# Side-chain chemistry at a minibinder interface with a thioredoxin-like domain

The target is a bacterial protein containing a thioredoxin-like fold domain, and the binder is a helical miniprotein of 93 residues.

Target sequence: MTSNGSIHIEIIHQGDHCASCQYMADAVEEVIPKYNDSIRFTKVEYTKSKVHARRFYDLSVSLYGEEELKKRMRCAPIPSLFIDGELIFDVIPPRDELINAIDSAFKKCGISAL

Starting binder sequence: QLSEEEFEEAMRNFAAFMILFQVELEENPPEDAKPAILELFEEFKKRIGNEELFEELEEEFEEIDPEDEDFEEKALEMMQRFFERFLELRRRR

Here is the predicted structure of the unmutated complex.
């Protein structure tokens, strides 16, 4: 049985040298148990996986467009937190702000999935 | 060799370079991907504060034969080694 949450949290992550990446991931890990198995959490480690590099590209293009990436090297912030493909935080959020954002995402999903 | 601010800006540019590099490898046959990536090298050399390191990377990439069946694998392995060397720019201060 695979655990697929009703929302997908993604963090743009560049590995062990990135303390802020680790702190943002820790913040998510601390709140996930509150939601049982309803959250799929992915660390998008673009330096270590072709799939994650592609995902980072796709999210960056979704934010700013392909031209901004190719011409001005503008990609999604590192670290940053996406919920269901939408940028929610570009800084490490306080616990209450993170919970509020997750609750809001479930509210949107619940309205659609009921 | 780079200040904290210079390194952070260089890392942002490097992240863009890496994902553009990866997408070129995925979307194009090696014969077309290789020259497109060499153009990316020219764009990024001027933005990264260590042109000599990028020239070394470019020379290594030029040696990878686009007719090689392992072209993509070799290009990605090269980029991983380069990333680790790039991280050292901050530590050499």

The site combines the target's helical residues, including K50, A53, R54, F56, Y57 and L69, with loop residues such as H17, Y46, T47 and M73. Binder helix 1 lies across it, flanked by helices 2 and 4. Every structure and binding effect described here is computed, not measured. Each mutant is compared with its parent, the best design up to that point, and edits always refer to binder positions.

## The flanking helices and the H17 and M73 loops

The first mutant, F83->M, replaces a helix 4 ring that packs against target H17 and T47. Predicted binding is reduced. Methionine keeps only the T47 contact, and a flexible chain probably covers this surface less well than a broad ring.

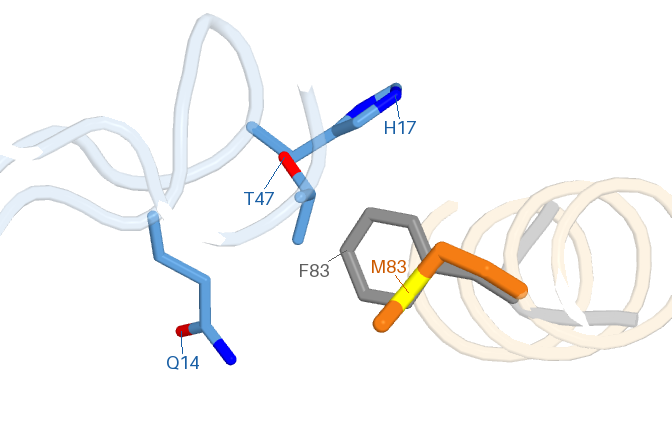
F83->M beside target Q14, H17 and T47, with the old side chain gray, the new one orange and target residues blue. Only one of the repeated predictions is pictured each time, with dashes for its possible hydrogen bonds; the description keeps to bonds found in a majority of the models.

Q1->N/R47->V alters a terminal residue with no stable target contact and a helix 2 arginine resting on target M73. Predicted binding is essentially unchanged, so the parent stays. N1 remains uninvolved, while V47 touches target R72 and M73. Removing a positive charge near R72 might be expected to help, but no benefit shows here.

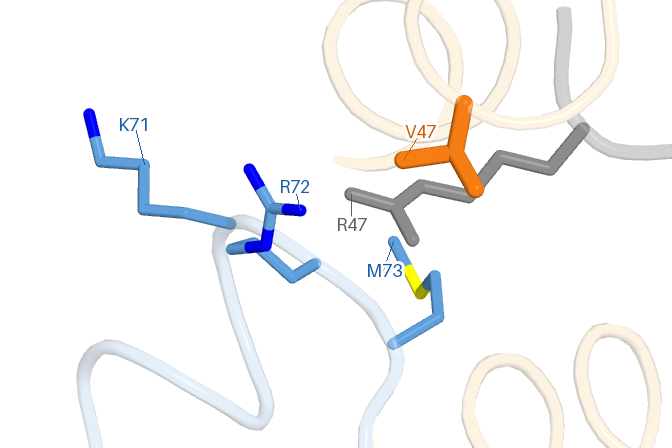
R47->V near target K71, R72 and M73, with the old binder superimposed on the new pose.

R47->Y replaces the same arginine on target M73. This mutant is predicted to bind more tightly and becomes the parent. Tyrosine also packs on M73, so the partner alone does not explain the gain. Aromatic rings pair well with methionine sulfur, which may give tyrosine an advantage over both arginine and valine.

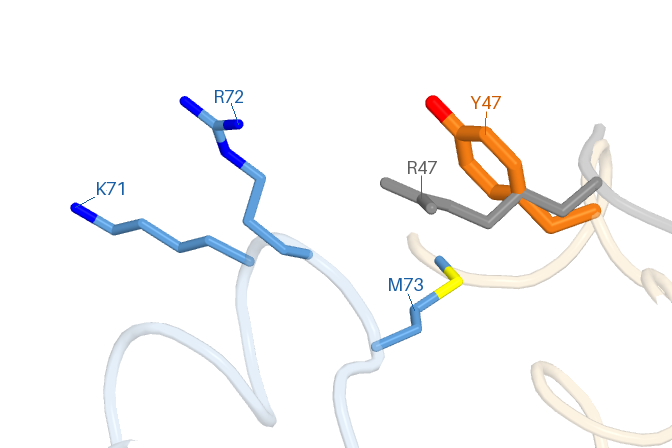
R47->Y with target K71, R72 and M73.

In L20->S/F83->W, the outgoing leucine touches target Y57, L69 and K70, and the phenylalanine touches H17 and T47. There is little change in predicted binding, and neither edit is kept. S20 hardly reaches the leucine's partners, whereas W83 keeps those of the ring and adds target Q14. The edits may offset each other, or each may be nearly neutral.

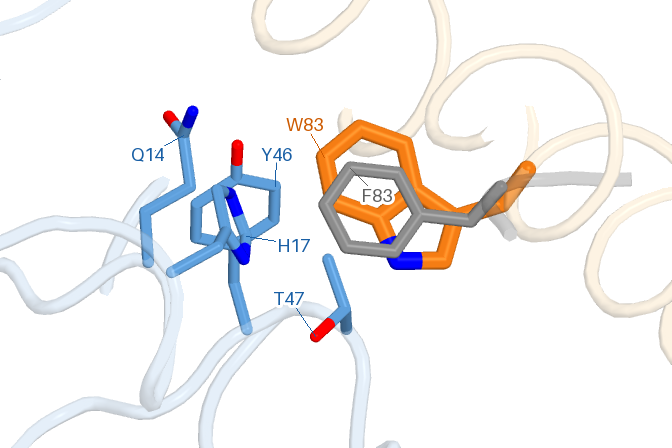
F83->W among target Q14, H17, Y46 and T47.

L20->M/F44->M changes that leucine together with a helix 2 phenylalanine lying on target M73. The mutant is predicted to bind more weakly. Both methionines preserve the earlier contacts, and M20 also reaches target M73, so lost partners do not account for the result. Ordering two flexible chains may be costly, though neither edit can be singled out.

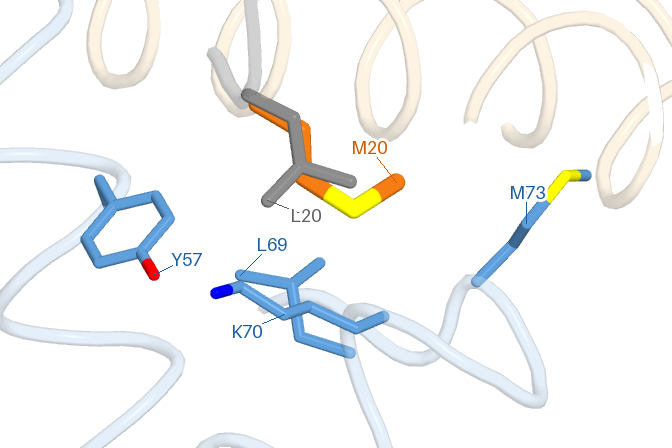
L20->M with target Y57, L69, K70 and M73.

E52->R reverses a charge on helix 3, where the glutamate has no lasting contact with the target. Predicted binding stays about level, and the parent is retained. The arginine makes no lasting contact either, and is presumably too distant to matter.

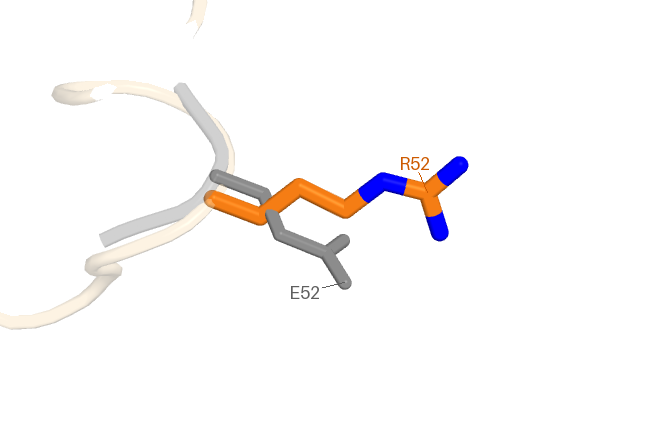
E52->R, with no target residue near enough to be drawn.

## Helix 1 and the surface around Y46

M18->Y/L20->S replaces a methionine on target T47 and the leucine against Y57, L69 and K70. Predicted binding is improved, and both edits pass into the parent. Y18 spans target Y46 and T47, while S20 only grazes its neighbours. Elsewhere, binder F7 meets target H17, A16 meets C75, and M11 forms a backbone hydrogen bond with Q14. The ring may add useful packing and the serine may let the helix settle, but neither is tested alone.

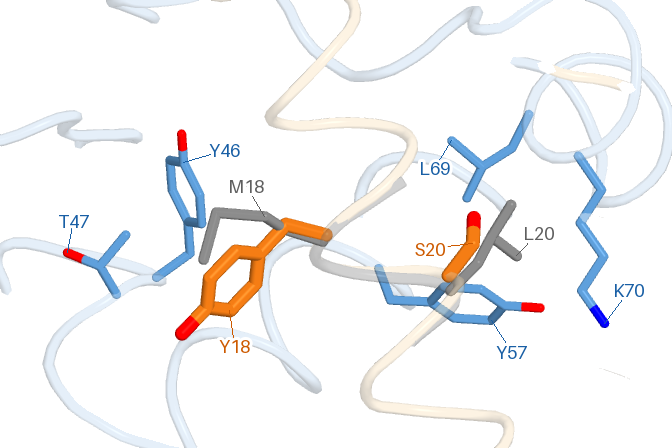
M18->Y/L20->S with target Y46, T47, Y57, L69 and K70.

F83->W now appears by itself, replacing the ring originally seated on target H17 and T47. It leaves predicted binding much the same and is not adopted. Tryptophan touches only T47, and binder F7, M11 and R90 lose interactions with target Q14 and H17. Since methionine also loses H17 yet fares worse, a large aromatic surface seems to matter more than that particular contact.

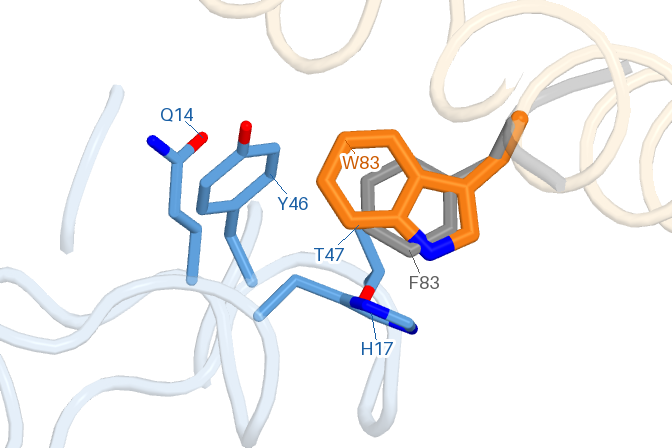
F83->W alongside target Q14, H17, Y46 and T47.

A15->V enlarges an alanine that sits against target Y46 and F56. Weaker binding is predicted. Valine keeps both partners and adds target I78, but binder M11 loses its hold on Q14, and F7 leaves H17. The branched side chain probably props the helix away from a closely fitting surface.

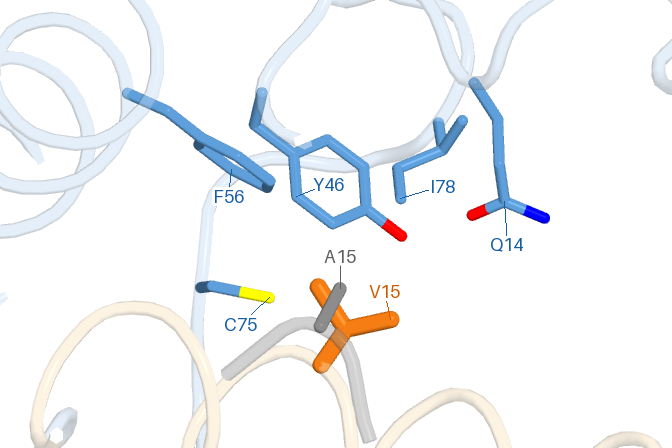
A15->V surrounded by target Q14, Y46, F56, C75 and I78.

V23->T concerns a valine touching target R54 and Y57. Predicted binding is effectively unchanged, and valine stays. Threonine keeps the Y57 contact, though not R54. Its similar shape, at a position that may be partly exposed, could explain why the hydroxyl is tolerated.

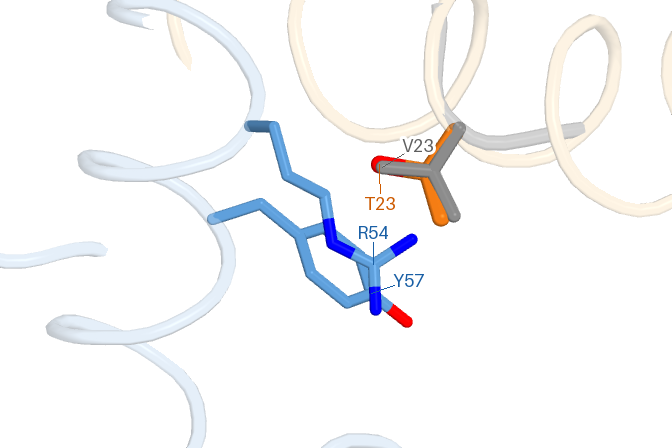
V23->T next to target R54 and Y57.

## The F56 and Y57 patch and its borders

I19->Q replaces an isoleucine nestled among target Y46, A53, F56, Y57 and L69. Predicted binding is sharply reduced. Glutamine loses Y46 and A53, and binder E27 comes close to the like-charged target E66. The likely problem is a polar amide in a largely hydrophobic pocket that it fills poorly.

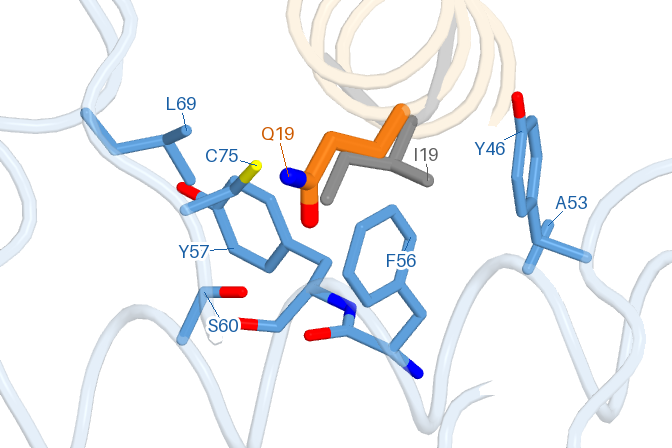
I19->Q amid target Y46, A53, F56, Y57, S60, L69 and C75.

E43->N/R93->N alters a glutamate resting on target K71 and a terminal arginine with no persistent contact. No appreciable change in binding is predicted, so the parent stands. N43 still touches K71 and hydrogen bonds to the target's K70 backbone, while N93 stays free. Binder F7 and R90 lose contact with target H17, possibly cancelling any gain.

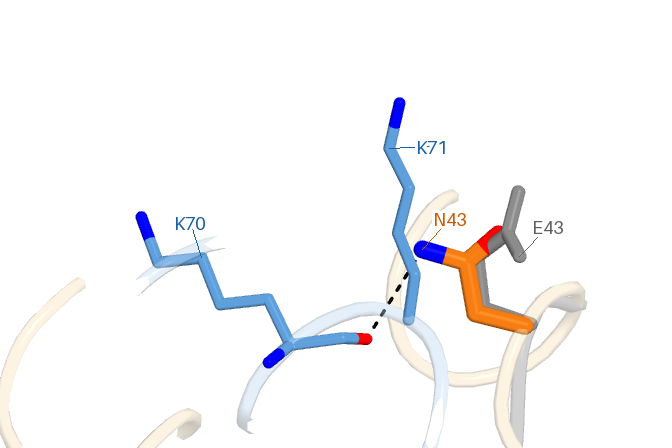
E43->N beside target K70 and K71.

I19->L/E27->F changes the pocket isoleucine and a glutamate that forms a salt bridge with target R54. The mutant is predicted to bind far more weakly. Leucine touches target F56, Y57 and C75 but misses Y46, A53 and L69, and F27 finds no stable partner. Altered branching, the lost salt bridge or both could be responsible.

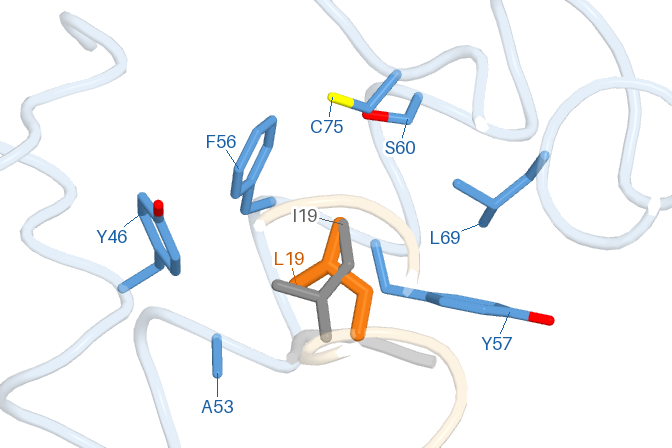
I19->L amid target Y46, A53, F56, Y57, S60, L69 and C75.

## The C75 loop and the surrounding contacts

R12->Q/F44->A replaces an arginine that only brushes target Q14, C75 and I78, and a phenylalanine on K70 and M73. Predicted binding is improved, making this mutant the parent. Q12 hydrogen bonds to the target backbone at C75, A76 and I78 and packs on C75 and P77, while A44 retains M73. An amide both donates and accepts hydrogen bonds, which suits exposed loop backbone. The alanine may also relieve crowding, and the two contributions cannot be separated.

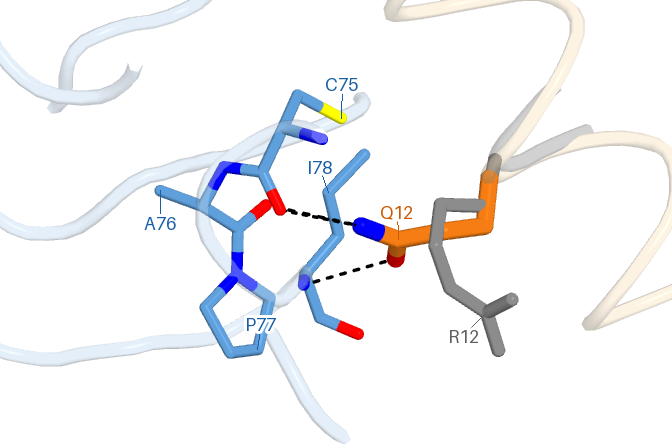
R12->Q against target C75, A76, P77 and I78.

F17->T/F83->I removes one ring that scarcely meets target M73 and another that covers Q14, H17 and T47. The pair reduces predicted binding. T17 remains marginal, I83 shifts to target Y46 and T47, and binder Q12 loses its bond to target A76. This fits a preference for an aromatic residue at 83, although F17 could also support the binder's fold.

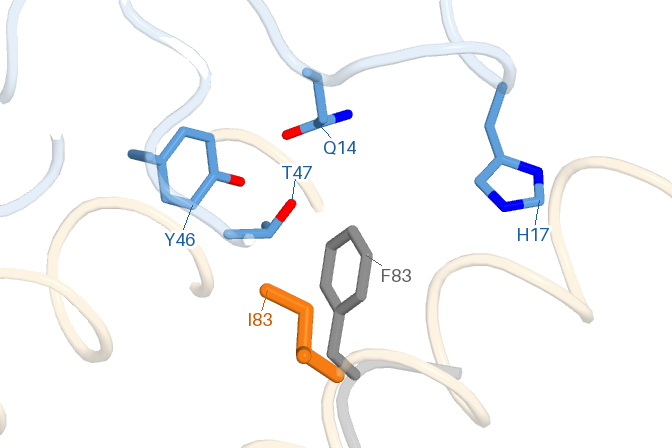
F83->I with target Q14, H17, Y46 and T47.

E27->Y/F83->N replaces the glutamate paired with target R54 and the same helix 4 ring. The mutant is predicted to bind more weakly. Y27 packs on R54 and hydrogen bonds to it, but lacks the complementary charge. N83 barely reaches target T47, and binder Q12 again loses its A76 bond. Either edit could underlie the decline.

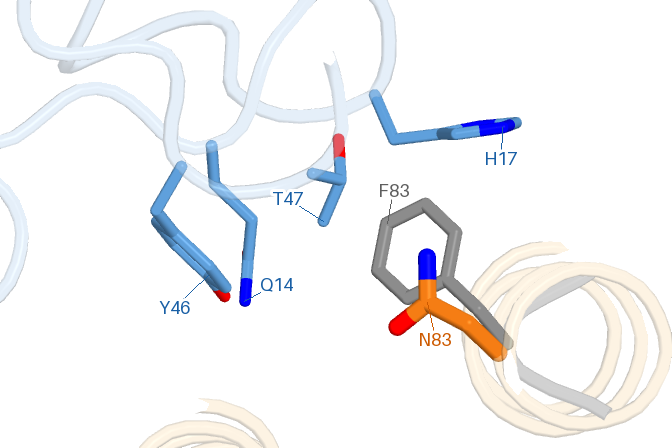
F83->N with target Q14, H17, Y46 and T47.

I19->Y/E24->Y changes the pocket isoleucine and a glutamate salt-bridged to target K70. Predicted binding is greatly reduced, and the modelled pose is too uncertain for new contacts to be assigned. Tyrosine may be too large for the pocket, and losing the charge pair may add to the cost.

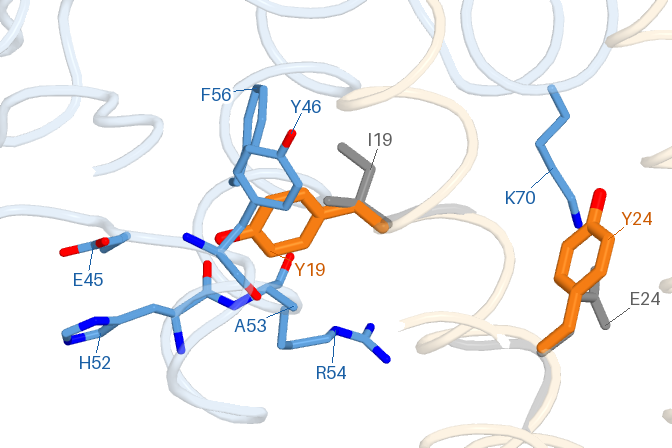
I19->Y/E24->Y laid onto the parent's pose, with target E45, Y46, H52, A53, R54, F56 and K70.

## What the predictions favor

The best design carries R12->Q/M18->Y/L20->S/F44->A/R47->Y. It is predicted to bind far more tightly than the starting binder, and its interface is modelled with confidence.

Final binder sequence: QLSEEEFEEAMQNFAAFYISFQVELEENPPEDAKPAILELFEEAKKYIGNEELFEELEEEFEEIDPEDEDFEEKALEMMQRFFERFLELRRRR

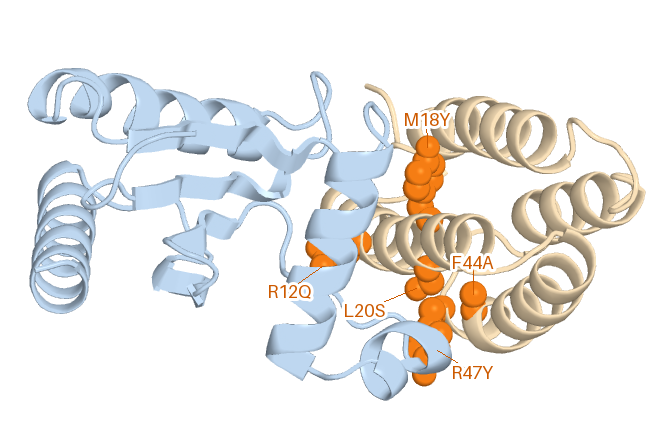
The whole final complex, with the target pale blue, the binder pale orange and side chains that differ from the start as orange spheres.

The predictions favor a closely fitted helix 1, with isoleucine at binder position 19 in the pocket of target Y46, A53, F56, Y57 and L69, and a small alanine at 15. Aromatic residues suit the flanks: tyrosine at binder 47 on target M73, and phenylalanine or tryptophan at 83 near target T47. Glutamine at 12 along the target's C75 to I78 backbone and tyrosine at 18 on target Y46 and T47 are also favored, each in combination with a small residue, at 44 and 20 respectively. Binder E24, E27 and E72 complement target K70, R54 and K50, although no salt bridge is tested alone.

On this computed evidence, a binder should avoid extra bulk at 15, polar or differently shaped residues at 19, nonaromatic residues at 83, and paired methionines at 20 and 44. The edits tried at binder positions 1, 23, 43, 52 and 93 make little difference to predicted binding.